Designing a nanobody against hemerythrin

The target was a hemerythrin from Propionivibrio, possibly one domain of a larger protein. Its binding site lay mainly on two helices and the loop between them, where charged residues bordered a hydrophobic patch.

Target sequence: MDSDSVRPYVWRTDFELGIPLIDDQHRVLVKMINEAHHRLNGDPSAAEVSEIVNGLLSYADYHFETEERYAVEYGYDRAHGVAYAEHISEHRAFARDVADVARRLAAGERVETPALLTYLRRWLTDHILELDRRIGDFAGALD

Starting nanobody (VHH): DVQLVESGGGLVQPGGSLRLSCAASESTISDLALAWYRQGPGEQRELVAVISSNGGLMYADSVKGRFTISRDNAKNMVYLLMSNLRPEDTAVYYCNRLLYVPWGQGTQVTVSS

A model of the two together, with the target as the first chain:
């Protein structure tokens, strides 16, 4: 298996939730991961890795806050409390896990850059298609 | 520092199953994101499975449905249950904190008919 031939992260039609602001923020995240893929190809400096991880964490936190607020405004938290709690837990775990990477970078440690890109891409894809989809479906049913 | 040691590799026939173990020492693994990686002959190391700090699971497409990562915080252990093994699963398997660079020795899995 050739580890160096990772394809660009392409926007997919099944990422569309039908909530314009959320869909736009997801497009920004996909774009950020693609820019990371381009910038981190090869042997990137610690500063380049740190900049990307911190920028992505910062935007992800902003996006999570927006998404959580919309879920509450739609009443998703009341209608599907267990699913909403699971969703919040996933946001907090991602933030914690990526913040750990950021702390290691600040301490001068190196990270596995190809694995970082794979992790971010897979996490976002799974999150959109499994958890965010539920909010989009719920909101669409409200008419 | 958390010290992680892989074990459980071996020779297995296609279609077989194998459970890899990863023992942590020196520090607890609770609240850590942990992952299994593998490196096949002449290949780059690839991320295979992740268990996040909250217990969330993630798998590479090539192993989804066949591999299961799990964690036992009380025993300070991480596992990779591999089923329906194929020759392309032949690799050295490594357990580590998510994205952490220093690697242990790994454990060899060979799938051969």
């Amino acid at each position: 298996m050739d580890s160096d031939s990772v394809r660009p992260y392409v926007w997919r039609t099944d990422f569309e939730l039908g909530i314009p602001l959320i869909d736009d923020q997801h497009r920004v995240l996909v774009k950020m991961i693609n820019e990371a893929h381009h910038r981190l190809n090869g042997d990137p400096s610690a500063a380049e890795v740190s900049e990307i991880v911190n920028g992505l964490l910062s935007y992800a936190d902003y996006h999570f806050e927006t998404e959580e607020r919309y879920a509450v405004e739609y009443g998703y938290d009341r209608a599907h409390g267990v699913a909403y709690a699971e969703h919040i837990s996933e946001h907090r775990a991602f933030a914690r896990d990526v913040a750990d990477v950021a702390r290691r970078l600040a301490a001068g440690e190196r990270v596995e850059t190809p694995a970082l890109l794979t992790y971010l891409r897979r996490w976002l894809t799974d999150h959109i298609l499994e958890l965010d989809r539920r909010i989009g479906d719920f909101a669409g049913a409200l008419d | 520092d958390v010290q992680l040691v892989e074990s459980g590799g071996g020779l297995v026939q296609p279609g077989g199953s194998l459970r890899l173990s990863c023992a942590a020492s020196e520090s607890t693994i609770s609240d850590l994101a942990l992952a299994w990686y593998r490196q096949g002959p002449g290949e780059q190391r690839e991320l295979v499975a992740v268990i996040s700090s909250n217990g969330g699971l993630m798998y590479a497409d090539s192993v989804k449905g066949r591999f299961t990562i799990s964690r036992d915080n009380a025993k300070n252990m991480v596992y990779l249950l591999m089923s329906n093994l194929r020759p392309e699963d032949t690799a050295v398997y490594y357990c580590n904190r998510l994205l952490y660079v220093p690697w242990g020795q790994g454990t060899q899995v060979t799938v051969s008919s």

All structures and binding effects described here were predicted by computation, and none was measured. Residues are numbered sequentially along each chain, not by an antibody scheme. Each round tested one replacement in the binder against the baseline, the best design up to that point.

Round 1. Ser53Val, in CDR2, came out behind in the prediction. The serine had hydrogen-bonded to target Arg96 and Asp97, whereas valine only rested against Arg96, and binder Ala33 lost its contact with Asp97 too. Valine has no hydroxyl to offer these charged partners, which probably explained the loss. The starting design remained the baseline.

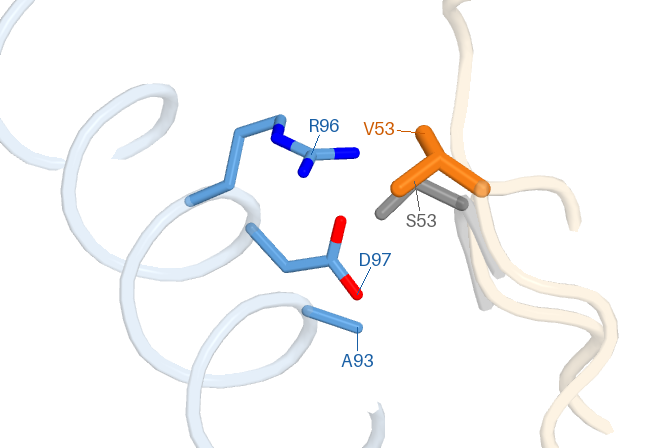
Ser53Val, with the old side chain in gray, the new one in orange, and target Ala93, Arg96 and Asp97 in blue. These views use one predicted model apiece and draw its polar contacts as dashes; the discussion ignores those that don't recur across predictions.

Round 2. Ser52Ala, one position earlier in CDR2, improved predicted binding. Serine had only grazed target Ala93 and Asp97, and alanine kept a light touch on Asp97. Removing a hydroxyl with no hydrogen bond to the target may have made this spot easier to bury. Binder Lys64 also gained a salt bridge to target Asp126, but that had appeared in round 1 too and was a doubtful explanation. Ala52 entered the baseline.

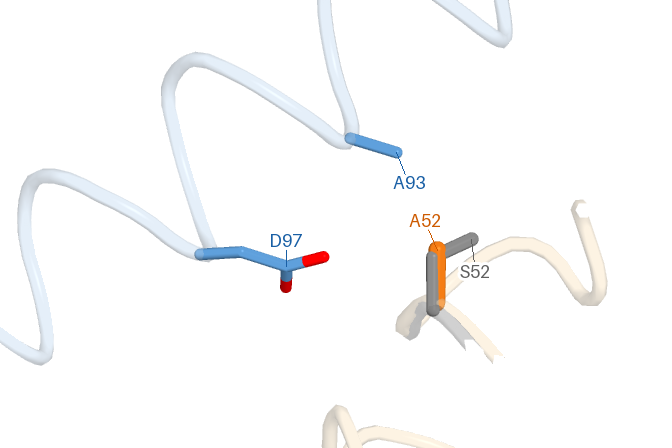
Ser52Ala beside target Ala93 and Asp97.

Round 3. With Met58Asn, in CDR2, predicted binding was essentially unchanged. Methionine had lain against target Tyr119, Arg122 and Trp123; asparagine instead hydrogen-bonded to target Asp126. The backbone of binder Leu47 gained a hydrogen bond to Arg122, while binder Asp61 came near the like-charged target Asp4. Polar gains seemed roughly to offset the lost packing, and Met58 stayed.

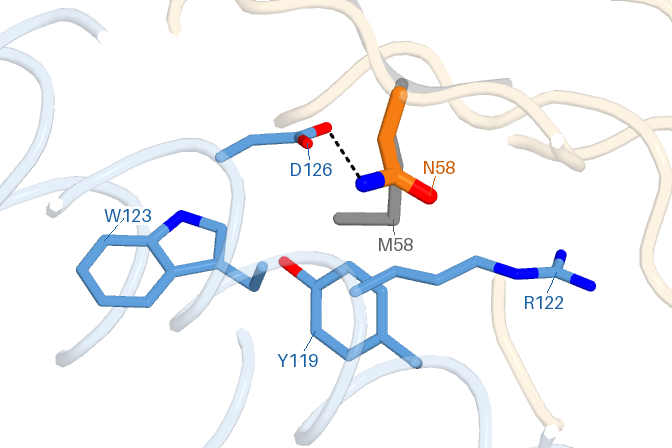
Met58Asn with target Tyr119, Arg122, Trp123 and Asp126.

Round 4. Leu57Thr, also in CDR2, was predicted to be harmless but brought no clear gain. Neither residue made a lasting contact with the target, so a smaller, more polar side chain presumably had little to alter. The baseline kept leucine.

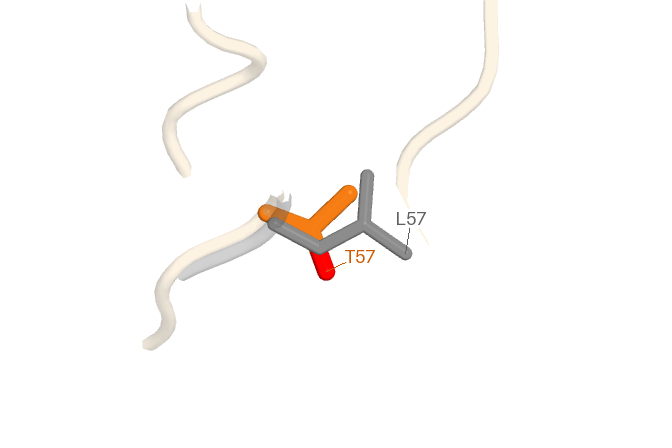
Leu57Thr, with no target residue near enough to be drawn.

Round 5. The CDR2 replacement Asn54Val reduced predicted binding and was dropped. Asparagine had hydrogen-bonded to both the backbone and the side chain of target Ser89 while resting on target Ala93. Valine merely brushed those residues and target Arg96. An amide can donate and accept hydrogen bonds, and losing that ability was the likely cost.

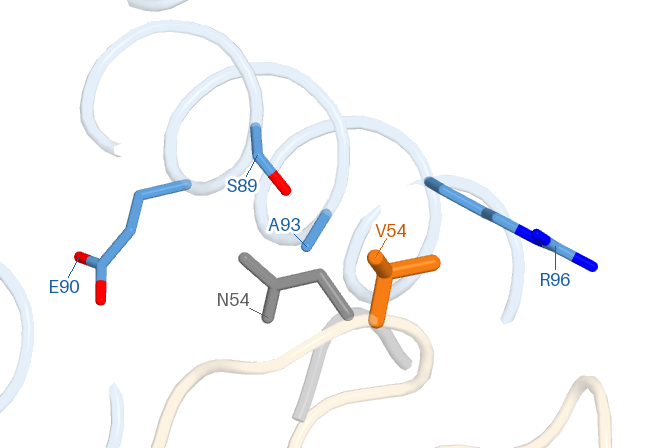
Asn54Val near target Ser89, Glu90, Ala93 and Arg96.

Round 6. Val101Asn, in CDR3, came out about level in the prediction. The binder's valine had packed against Arg110 and Val111 in the target loop, and asparagine exchanged this for a hydrogen bond to the backbone of Arg110. The loop apparently accepted either kind of contact. Valine was retained.

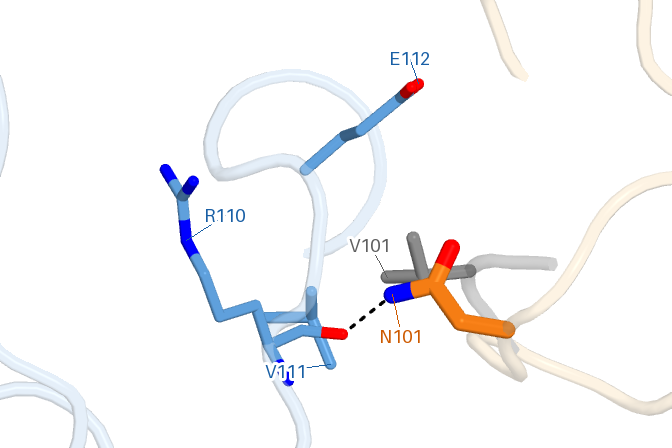
Binder Val101Asn beside target Arg110, Val111 and Glu112.

Round 7. With Ser53Trp, in CDR2, the modelled interface deteriorated sharply. Tryptophan leaned on target Arg96 and kept the hydrogen bond from its own backbone to target Asp97, but the side-chain bond to Asp97 vanished. Binder Leu99 also lost contact with target Val101, suggesting that the bulky ring disturbed the fit farther away. As in round 1, the small hydroxyl side chain appeared to matter, and Ser53 stayed.

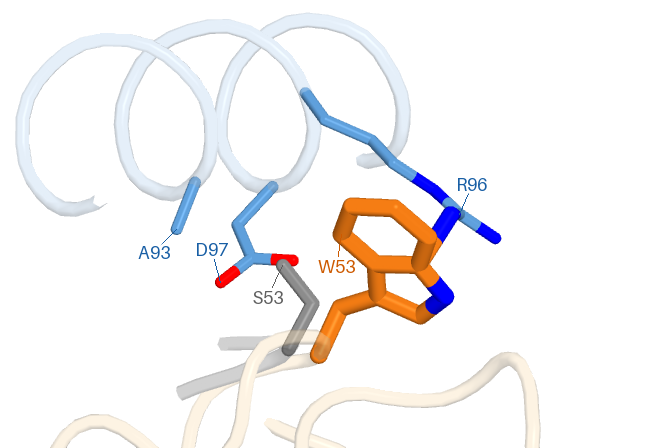
Ser53Trp with target Ala93, Arg96 and Asp97.

Round 8. Tyr59Glu, in CDR2, left predicted binding about the same and was not adopted. Both side chains only skimmed target Arg122, and glutamate formed no salt bridge with it despite the complementary charge. Elsewhere, binder Asp61 approached target Asp4, another acid. Position 59 seemed too peripheral to have much influence.

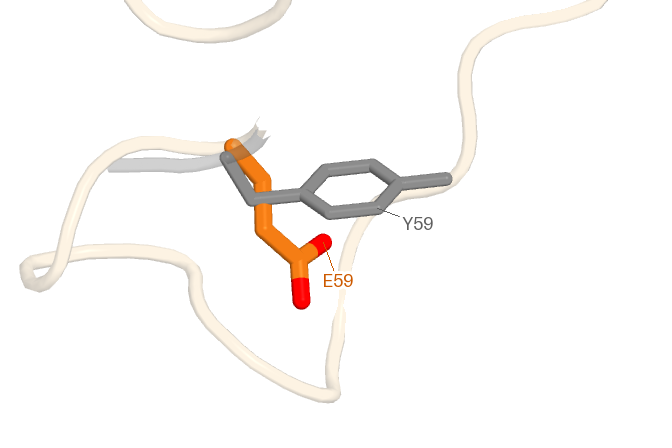
Tyr59Glu, with no target residue within drawing distance.

Round 9. Asp31Glu, in CDR1, was predicted to be neutral. Aspartate had scarcely reached target Arg96, while the longer glutamate formed a salt bridge with it. That new contact brought no evident benefit, perhaps because pairing charges means displacing water and restraining flexible side chains. Asp31 remained in the baseline.

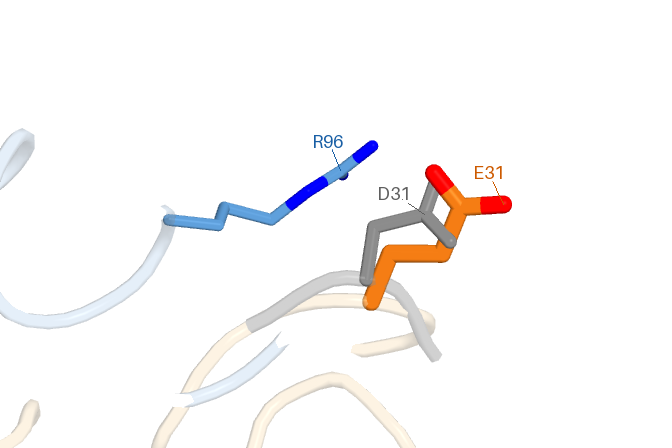
Asp31Glu beside target Arg96.

Round 10. Ala33Lys, in CDR1, came out far behind in the prediction and was rejected. Alanine had sat against target Asp97, so a positive charge might have looked attractive. However, the variant could not be placed reliably on the target, leaving its contacts unknown. A plausible reading was that a space suited to a methyl group could not hold lysine.

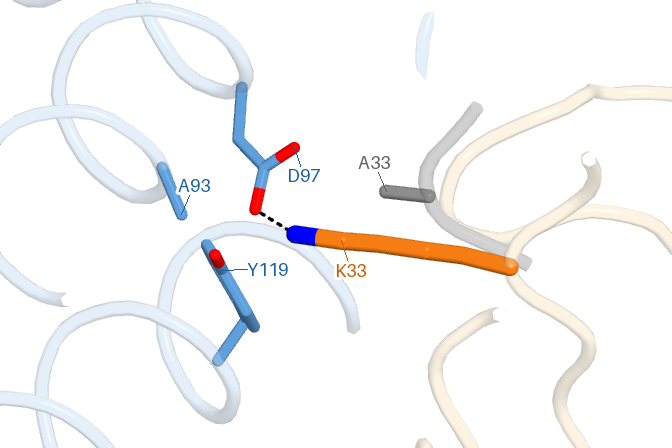
Ala33Lys with target Ala93, Asp97 and Tyr119.

Round 11. Ala52Tyr, in CDR2, greatly reduced predicted binding. Where alanine had lightly touched target Asp97, tyrosine packed against target Tyr119 and Trp123, but binder Val50 lost its own contact with Tyr119. The ring may have crowded its neighbor aside. Together with round 2, this suggested a preference for a small, nonpolar residue, and Ala52 was kept.

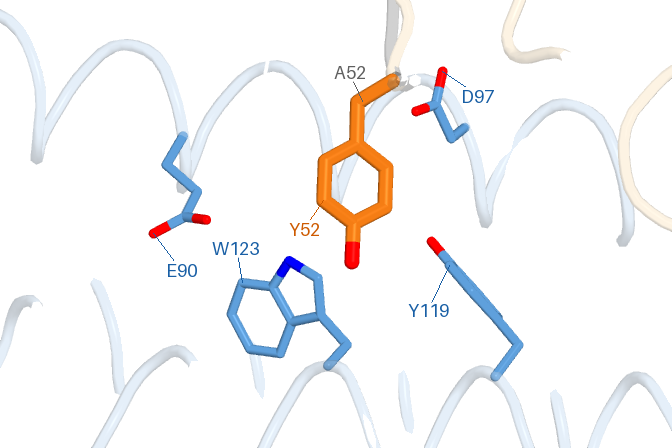
Ala52Tyr among target Glu90, Asp97, Tyr119 and Trp123.

Round 12. Asn54Gly, in CDR2, was predicted to be harmful. The hydrogen bonds to target Ser89 disappeared, leaving only faint contact with target Ser89, Ala93 and Arg96. Because valine and glycine had now lost the same bonds, the missing amide was a better explanation than poor fit of a branched side chain. Asn54 stayed.

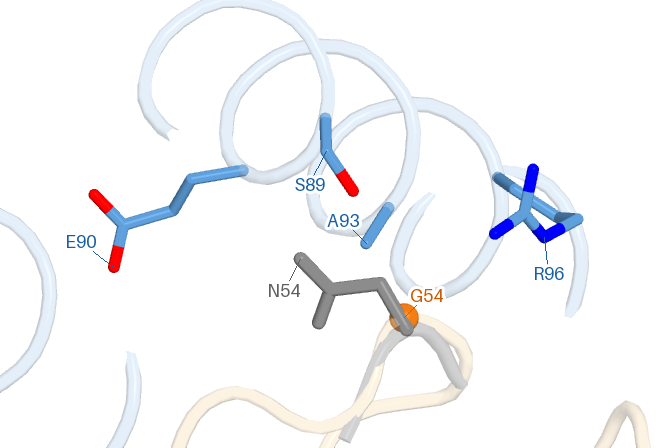
Asn54Gly near target Ser89, Glu90, Ala93 and Arg96.

Round 13. After Leu99Trp, in CDR3, the modelled interface deteriorated severely. Leucine had nestled against target Val101, Ala115 and Leu116. Tryptophan kept these partners, reached target Asp97, Val98 and Tyr119, and made a backbone-to-backbone hydrogen bond with target Glu112. Meanwhile, binder Leu47 traded target Tyr119 for Ala115, and binder Lys64 lost its salt bridge to target Asp126. The larger ring probably won its contacts at the expense of the overall fit, and it was not carried forward.

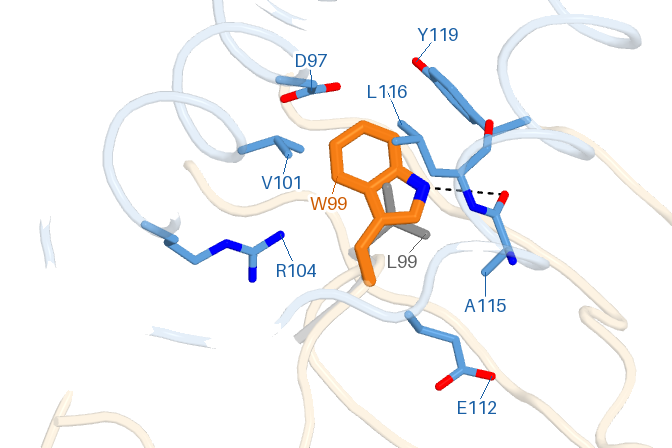
Leu99Trp among target Asp97, Val101, Glu112, Ala115, Leu116 and Tyr119.

Round 14. Leu99Lys, at the same CDR3 position, was predicted to be very harmful. No dependable bound arrangement emerged, so there were no new contacts to interpret. Leucine's partners on the target, Val101, Ala115 and Leu116, were all nonpolar, and burying a charge among them would be expected to be costly. The baseline did not change.

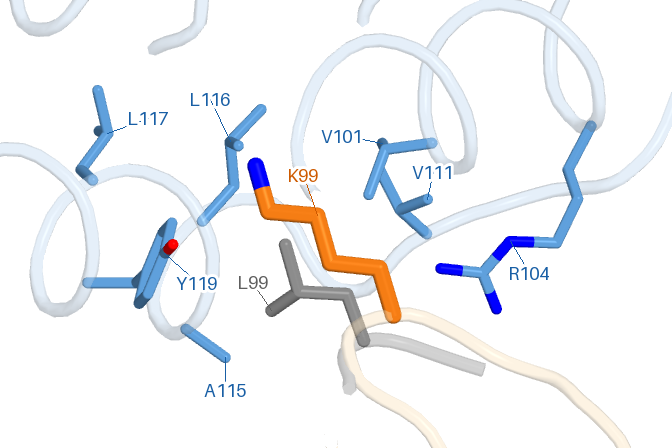
Leu99Lys laid onto the earlier design's pose, with target Val101, Ala115, Leu116 and Tyr119 among the residues drawn.

Round 15. Leu99Tyr came out far behind in the prediction. Its position on the target was uncertain, so contacts could not explain the result. A rigid ring with a polar tip may have suited the hydrophobic patch poorly. Leucine was kept, and the replacements tried here together suggested that both moderate size and nonpolar character mattered.

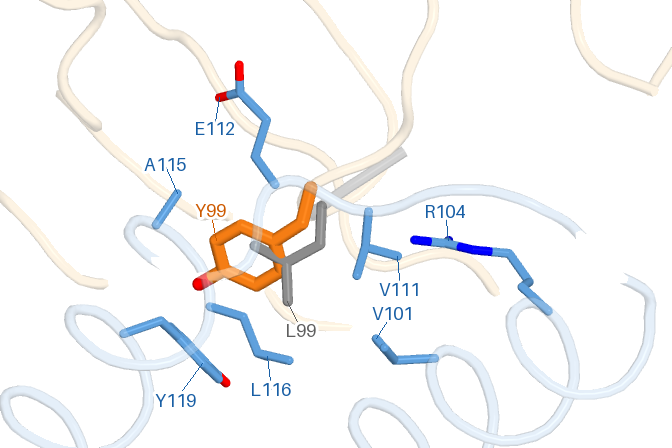
Leu99Tyr with target Val101, Arg104, Ala115, Leu116 and Tyr119.

Round 16. With Tyr100Ala, in CDR3, the modelled interface improved. Tyrosine had lain against target Arg104, whereas alanine only grazed target Arg104, Arg110 and Glu112. Binder Arg97 now packed against Arg104, and binder Pro102 took over from binder Trp103 in packing against Glu112. Binder Asp61 also came near the like-charged target Asp4. Removing the ring may have let CDR3 settle more comfortably, and Ala100 joined the baseline.

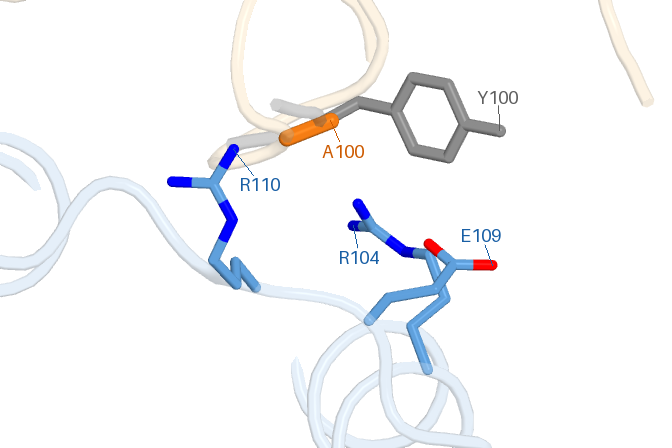
Tyr100Ala beside target Arg104, Glu109 and Arg110.

The best design overall carried Ser52Ala and Tyr100Ala, and it came out far ahead of the starting nanobody in the prediction.

Final sequence: DVQLVESGGGLVQPGGSLRLSCAASESTISDLALAWYRQGPGEQRELVAVIASNGGLMYADSVKGRFTISRDNAKNMVYLLMSNLRPEDTAVYYCNRLLAVPWGQGTQVTVSS

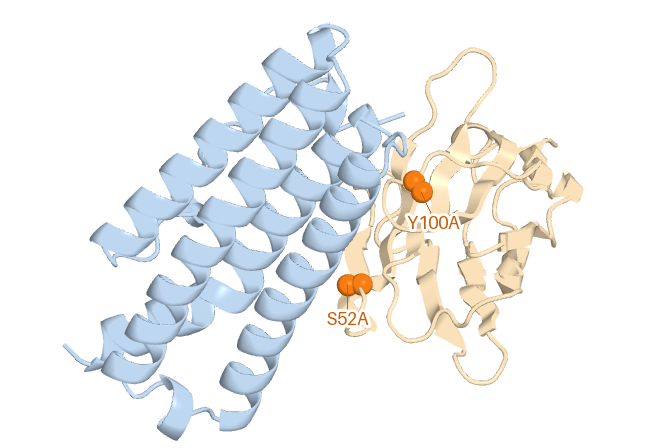
The final complex, with the target in pale blue, the binder in pale orange, and the side chains changed by Ser52Ala and Tyr100Ala as orange spheres.

For this target, the predictions favored a close-fitting hydrophobic anchor alongside small polar side chains. Binder Leu99 supplied the anchor against target Val101, Ala115, Leu116 and Tyr119. In CDR2, they favored a hydroxyl at position 53 for target Asp97 and an amide at position 54 for target Ser89. Binder Leu47, Val50 and Leu98 also gathered around target Tyr119, while binder Arg45, Asp61 and Arg97 formed salt bridges with target Glu112, Arg122 and Asp100, respectively, although none of these positions was tested.

Among the residues tried, the predictions preferred alanine at binder positions 33, 52 and 100. Binder positions 31, 57, 58, 59 and 101 each tolerated the one alternative offered, without clear gain. The changes to avoid were aromatic bulk at 52, 53 or 99, lysine at 33 or 99, and loss of the hydrogen-bonding side chains at 53 and 54. Extra contacts alone were a poor guide, since both gains in predicted binding came from trimming a side chain next to one that carried the interface.